# Interface edits in an antibody Fv modelled against a carbon storage regulator

The starting design was an antibody Fv set against the carbon storage regulator of Thalassoglobus, and it sat mainly on the target's loops. All structures and binding outcomes here were computed, not measured. Numbering runs sequentially along each chain.

Target sequence: MEEAHISEPPFVFSMLILTRVVGQSMLIEDVHLRLEYADDRSIIFSLEKLSGGRETKVRIQRHQIVDVCYNVKLQLISVEGQSAKLGLEHPPSVSIQRFEDESPQN

Starting design: VH: DVQLQESGPSLVKPSQTLSLTCSVTGDPSRVGIVSWIRKFPGNRLEYMGYVDRDGDASYNPSLKSRISITRDTSKNQYYLDLNSVTTEDTATYYCANLNLDYWGQGTLVTVSA VL: DIVLTQSPATLSVTPGNSVSLSCRASQSVSYFLHWYQQKSHESPRLLIKFVKELHSGIPSRFSGSGSGTDFTLSINSVETEDFGMYFCQQNRKFPWTFGGGTKLEIK

Backbone model:
């Protein structure tokens, strides 16, 4: 019996919406992205490969969309205090991992 | 599921180039960045470098002028070249993904006259 | 390069007892510290990432703790399948490095 033909799904980007507080980070594969600054209209984030190299800082305004790396697009949706709501459109195969840099414990 | 497998010679003479291939099968889209790691006799592990999704490589400075990591995305293959080998390059060579959670089985390469 | 020093080099334990393995970094790696197991004739297996995050499929008797320069892998109630080599690994500063390993063996 031939297996049912599972057609390759249409390639679409996945959407991830997440909130970062200034000082928090995410990893897009080998690229470390950290939220450095936020005000009521804009944010600044930094990009640095885990293998080293120059740190790049990028400022974006509310609703602005920028290319980050590996076909990942980042949009500033909104800012509340030091907290930014971010939209990420990314290929499903590109890993995005969150973690908190500001834990003061042990 | 994802599988990585190393292939290449098991014996290389000093001063020659060691060339290995990592073949990625199963679901190769889940492995976009490939690392090379080696384990020396005596259980010392060394991270050699990786090639990223854009084809840009990052190398351990201890190997910098001798190492090349490249890829052929149409074949889902990744290549390690290590030039001017000595007996100190005798090791088991592994390929793995960036996060080091998928590993090949490893291949022992002996450098001997 | 960041040197990771693992101790003890060999740890003998009776199955059922609990153990702790140490990894110390020559400078801070923050929480970019990961643990691997390697049994004879096998490839390394990821146990714990980012100090304390248990990798998928790893038994809950494994746990990790620490920060900065001092890290611990704990195995609660060692089972016979746990014997082998254990390595810590950092990816905070390139080149990424491994510890020298701890051999866990039956007492």

In CDR-H2, heavy-chain Tyr50 hydrogen-bonded to target Asp30 and Ser51, while Asp52 and Arg53 formed salt bridges with target Lys49 and Glu29, respectively. Light-chain aromatic residues lay against target Leu27, Leu50, Ser51 and Phe99 to Asp101.

## Heavy-chain Arg53 to Leu

The model suggested that Arg53 to Leu raised affinity. Arginine had paired with target Glu29, hydrogen-bonded to the Ser93 backbone and packed against Tyr70 and Val94; leucine kept only the Tyr70 contact. However, heavy-chain Ser29 and Gly32 gained backbone hydrogen bonds with target Ser93, so the shorter side chain may have let CDR-H1 settle closer. This became the working design.

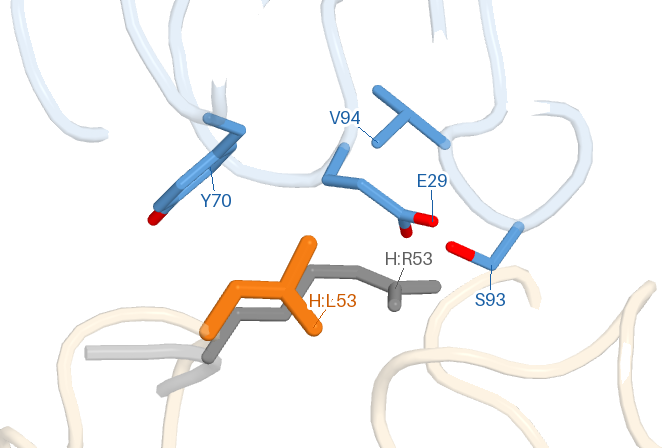
Heavy-chain Arg53 (old side chain, gray) to Leu (new, orange), with target Glu29, Tyr70, Ser93 and Val94 (blue). Here and below, any dashes link polar atoms that lie close in one sampled model; the description keeps to bonds found in a majority of the models.

## Light-chain Lys49 to Gln

Predicted binding was essentially unchanged by Lys49 to Gln. This framework lysine had only grazed target Gln97. Glutamine hydrogen-bonded to it, but perhaps merely replaced a bond to water. The edit was not kept.

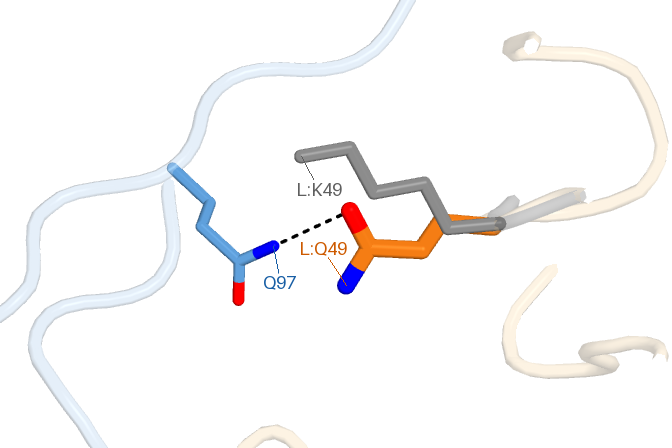
Light-chain Lys49 to Gln, with target Gln97.

## Heavy-chain Ser29 to Ile and light-chain Trp96 to Phe

The form with Ser29 to Ile and Trp96 to Phe was predicted to grip the target less tightly and was discarded. In CDR-L3, phenylalanine met target Leu50 as tryptophan had. Isoleucine packed against target Ser93, but the backbone hydrogen bonds from heavy-chain positions 29 and 32 disappeared, as did one from heavy-chain Asn99 to target Ser95. These losses may explain the decline, though this design could not separate the edits.

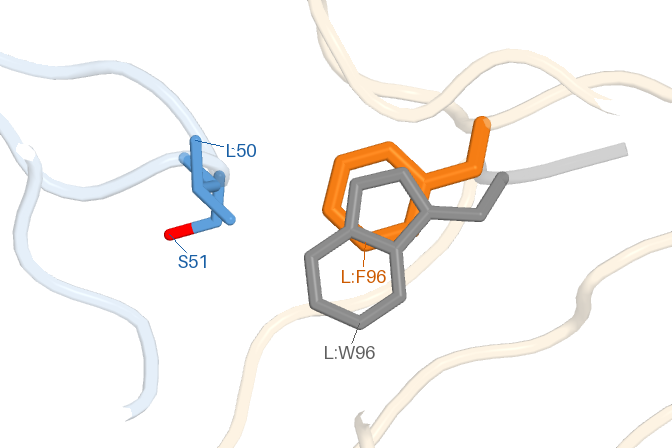
Light-chain Trp96 to Phe, with target Leu50 and Ser51.

## Heavy-chain Val31 to Ile

Val31 to Ile was likely neutral for binding and was not kept. Both CDR-H1 side chains only brushed target Ser93, leaving the extra methyl group little to do.

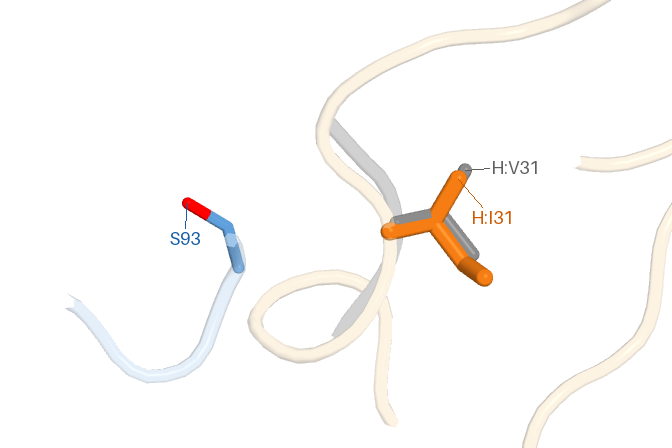
Heavy-chain Val31 to Ile, with target Ser93.

## Heavy-chain Ser29 to Ile and Leu98 to Phe

The model suggested that Ser29 to Ile with Leu98 to Phe lowered affinity. Isoleucine retained the backbone bond to target Ser93 this time and packed against Pro92. In CDR-H3, phenylalanine kept leucine's contacts with target Glu29 and Asp30 and added Leu50. Heavy-chain Asp52 stopped packing on target Lys49, but the contacts offered no clear explanation. Both edits were dropped.

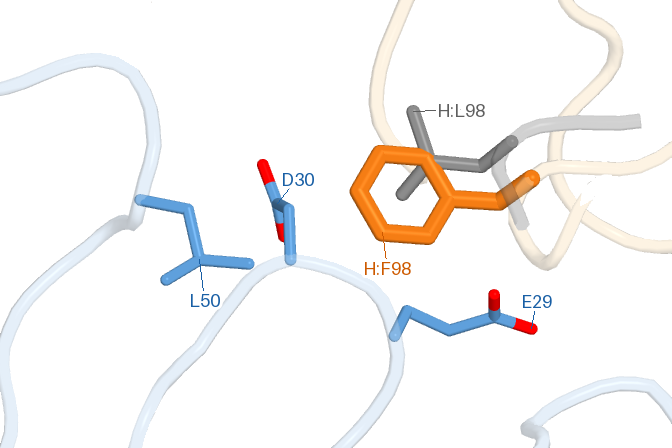
Heavy-chain Leu98 to Phe, with target Glu29, Asp30 and Leu50.

## Heavy-chain Asp56 to Asn

Calculation indicated similar binding after Asp56 to Asn. Either CDR-H2 residue made only marginal contact with target Lys49, so the charge apparently mattered little. Aspartate stayed.

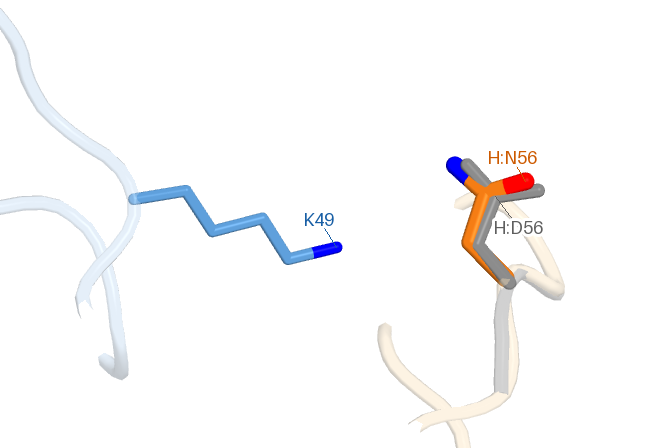
Heavy-chain Asp56 to Asn, with target Lys49.

## Heavy-chain Leu98 to Phe

The form with only Leu98 to Phe was predicted to hold the target about as tightly as the working design, and was not adopted. The ring again reached target Leu50, possibly offset by heavy-chain Asp52 losing its packing on target Lys49 and Tyr70. This implicated heavy-chain Ile29 in the earlier decline of the pair.

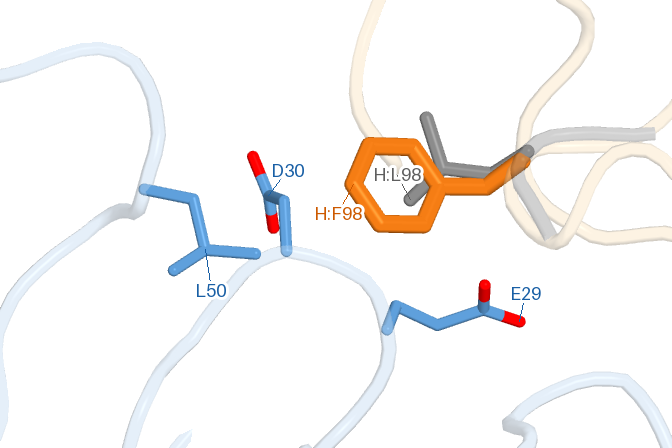
Heavy-chain Leu98 to Phe, with target Glu29, Asp30 and Leu50.

## Light-chain Asn91 to Phe

Asn91 to Phe was expected to neither help nor hinder binding. In CDR-L3, asparagine had scarcely reached target Leu27 and Leu50, whereas phenylalanine packed against both. The contacts did not explain why this hydrophobic match brought no gain, and asparagine was retained.

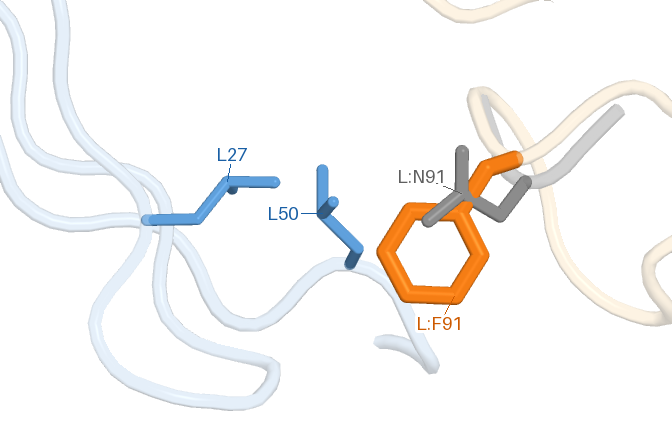
Light-chain Asn91 to Phe, with target Leu27 and Leu50.

## Heavy-chain Asp54 to Tyr and light-chain Phe94 to Tyr

The model left affinity about where it was after Asp54 to Tyr and Phe94 to Tyr. Heavy-chain Tyr54 preserved aspartate's packing on target Tyr70 and added a hydrogen bond to its backbone. Light-chain Tyr94 rested on target Ser51 as phenylalanine had. Neither was carried forward.

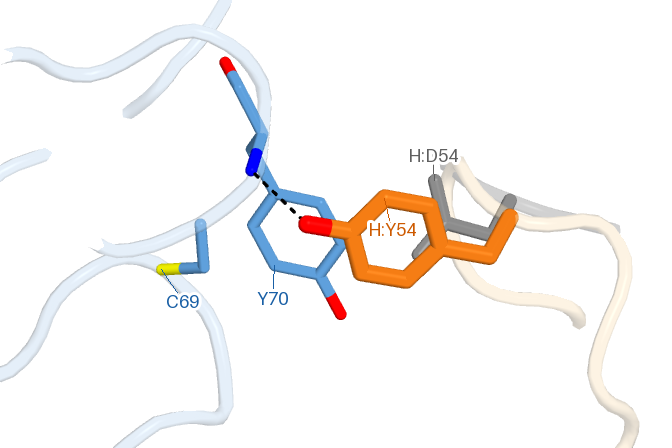
Heavy-chain Asp54 to Tyr, with target Cys69 and Tyr70.

## Heavy-chain Arg30 to Asn and Leu53 to Gly

Modelling Arg30 to Asn with Leu53 to Gly suggested far poorer binding, with no reliable placement on the target. Arginine had lightly touched target Pro92 and Ser93, while leucine had packed on Tyr70. Glycine would remove that packing and could loosen CDR-H2, although neither edit was tested alone. Both were discarded.

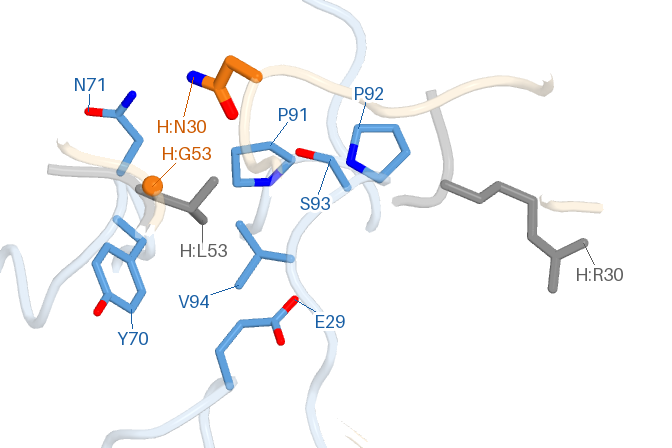
Heavy-chain Arg30 to Asn and Leu53 to Gly, overlaid on the working design's pose, with target Glu29, Tyr70, Asn71 and Pro91 to Val94.

## Heavy-chain Ile33 to Val and Tyr50 to Ala

The form with Ile33 to Val and Tyr50 to Ala was predicted to grip far less tightly and could not be positioned with confidence. Isoleucine had packed on target Glu29; tyrosine had both packed against and hydrogen-bonded to Asp30 and Ser51. Losing the ring and hydroxyl seemed the larger disturbance, but shortening isoleucine may have contributed. Neither edit was kept.

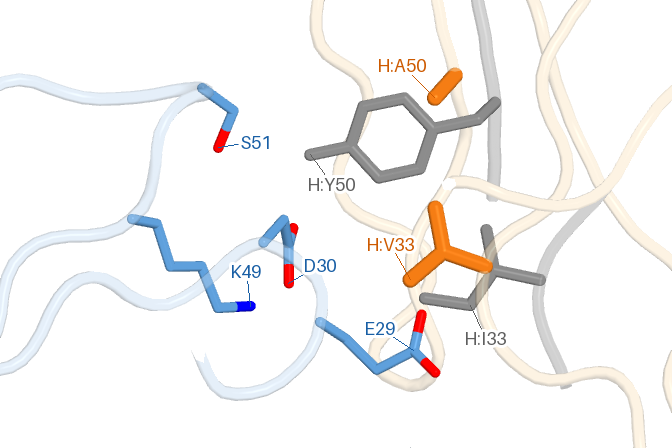
Heavy-chain Ile33 to Val and Tyr50 to Ala, with target Glu29, Asp30, Lys49 and Ser51.

## Light-chain Glu53 to Lys

Glu53 to Lys was likely of little consequence for binding and was set aside. The CDR-L2 glutamate had lain against the like-charged target Glu100. Lysine removed that pairing but formed no salt bridge, merely skimming target Arg98, and heavy-chain Asp52 lost its packing on target Lys49.

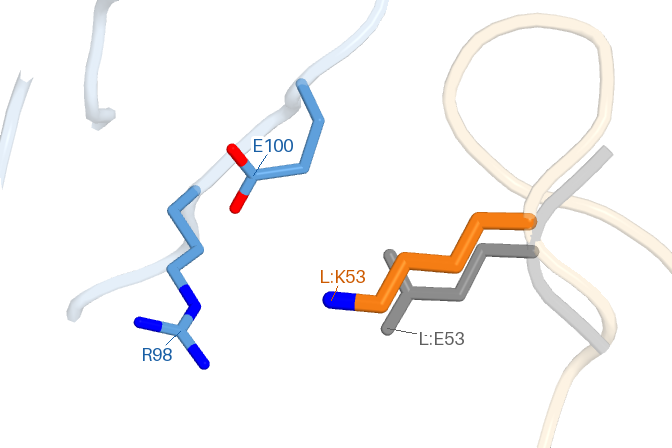
Light-chain Glu53 to Lys, with target Arg98 and Glu100.

## Heavy-chain Asp52 to Tyr

The model suggested that Asp52 to Tyr sharply lowered affinity, and found no dependable binding arrangement. Despite lying near target Asp30, aspartate had formed a salt bridge with Lys49 and a hydrogen bond with Tyr70, packing against both. Bulky, neutral tyrosine could not supply the salt bridge and may have crowded the site. Aspartate was retained.

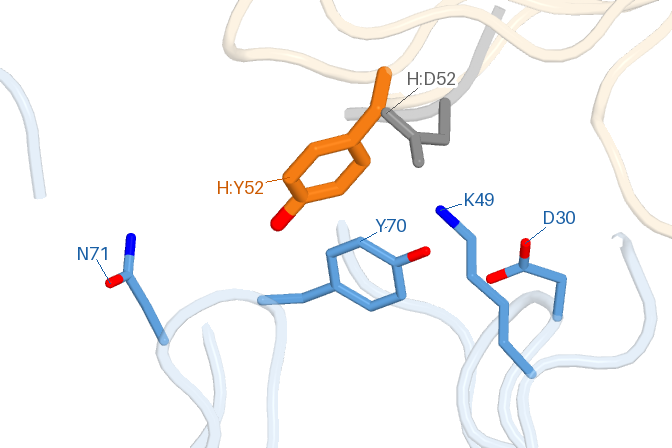
Heavy-chain Asp52 to Tyr, with target Asp30, Lys49, Tyr70 and Asn71.

## Heavy-chain Tyr50 to Asp and Asp56 to Leu

Calculation pointed to much poorer binding for Tyr50 to Asp with Asp56 to Leu, and the pose was unresolved. Aspartate would replace the ring contacting target Asp30 and Ser51 with a potentially repulsive charge. Position 56 had only skirted target Lys49 and had tolerated asparagine, making the loss of tyrosine the likelier, though unproven, cause. Both edits were dropped.

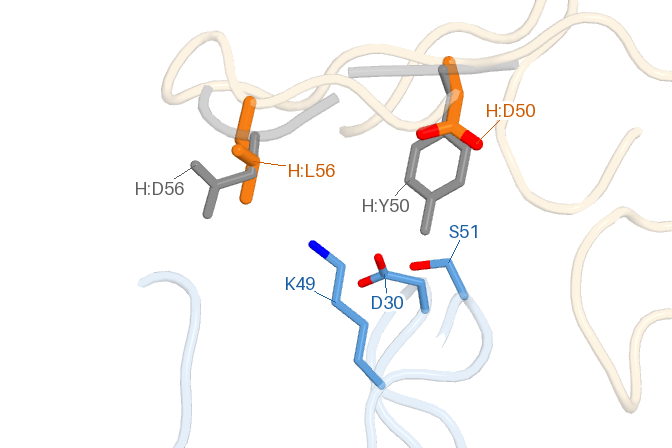
Heavy-chain Tyr50 to Asp and Asp56 to Leu, overlaid on the working design's pose, with target Asp30, Lys49 and Ser51.

## Heavy-chain Leu98 to Phe and light-chain Trp96 to Phe

The form with Leu98 to Phe and Trp96 to Phe was predicted to grip more tightly and became the working design. Heavy-chain Phe98 added target Leu50 to its Glu29 and Asp30 contacts, while light-chain Phe96 stayed on Leu50. Heavy-chain Asp52 lost packing on target Lys49 but kept the salt bridge. Since Phe98 alone had been neutral, the smaller light-chain ring may have made room for it, although Phe96 was never tested singly.

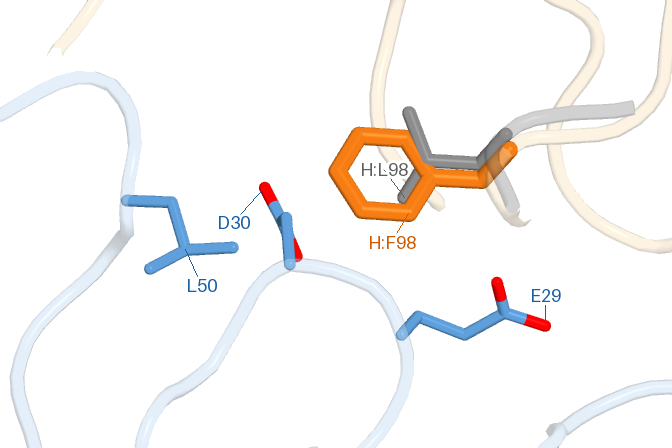
Heavy-chain Leu98 to Phe, with target Glu29, Asp30 and Leu50.

## The best design and the target's preferences

The best design combined heavy-chain Leu53 and Phe98 with light-chain Phe96. It was predicted to bind far better than the starting design, with moderate confidence in the interface.

Final design: VH: DVQLQESGPSLVKPSQTLSLTCSVTGDPSRVGIVSWIRKFPGNRLEYMGYVDLDGDASYNPSLKSRISITRDTSKNQYYLDLNSVTTEDTATYYCANFNLDYWGQGTLVTVSA VL: DIVLTQSPATLSVTPGNSVSLSCRASQSVSYFLHWYQQKSHESPRLLIKFVKELHSGIPSRFSGSGSGTDFTLSINSVETEDFGMYFCQQNRKFPFTFGGGTKLEIK

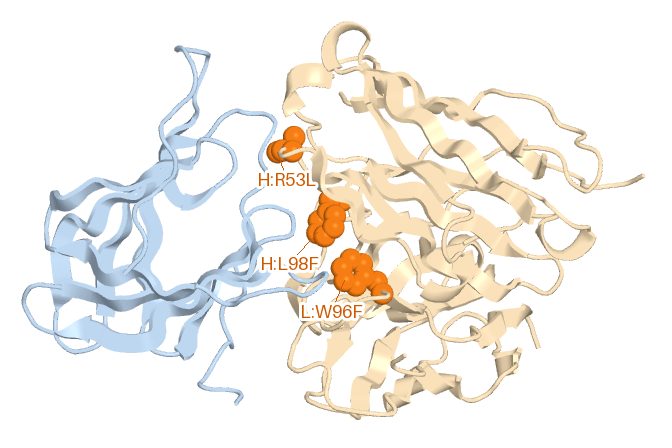
The final complex, with the target pale blue, the binder pale orange and side chains differing from the start as orange spheres.

The predictions favored a polar core in CDR-H2: an aromatic hydrogen-bonding residue, heavy-chain Tyr50, against target Asp30 and Ser51, and a small acid, heavy-chain Asp52, against target Lys49 and Tyr70. Beside these, they preferred leucine to arginine at heavy-chain position 53, with small Ser29 and Gly32 bonding through their backbones to target Ser93. Target Leu50 was best served by paired phenylalanines at heavy-chain 98 and light-chain 96, while light-chain Phe32 and Phe50 covered target Leu27 and Phe99.

The predictions argued against tyrosine at heavy-chain 52 and, from combined edits only, against isoleucine at 29, glycine at 53 and removing Tyr50. Extra hydrogen bonds or charge changes at lightly engaged positions brought no clear predicted gain.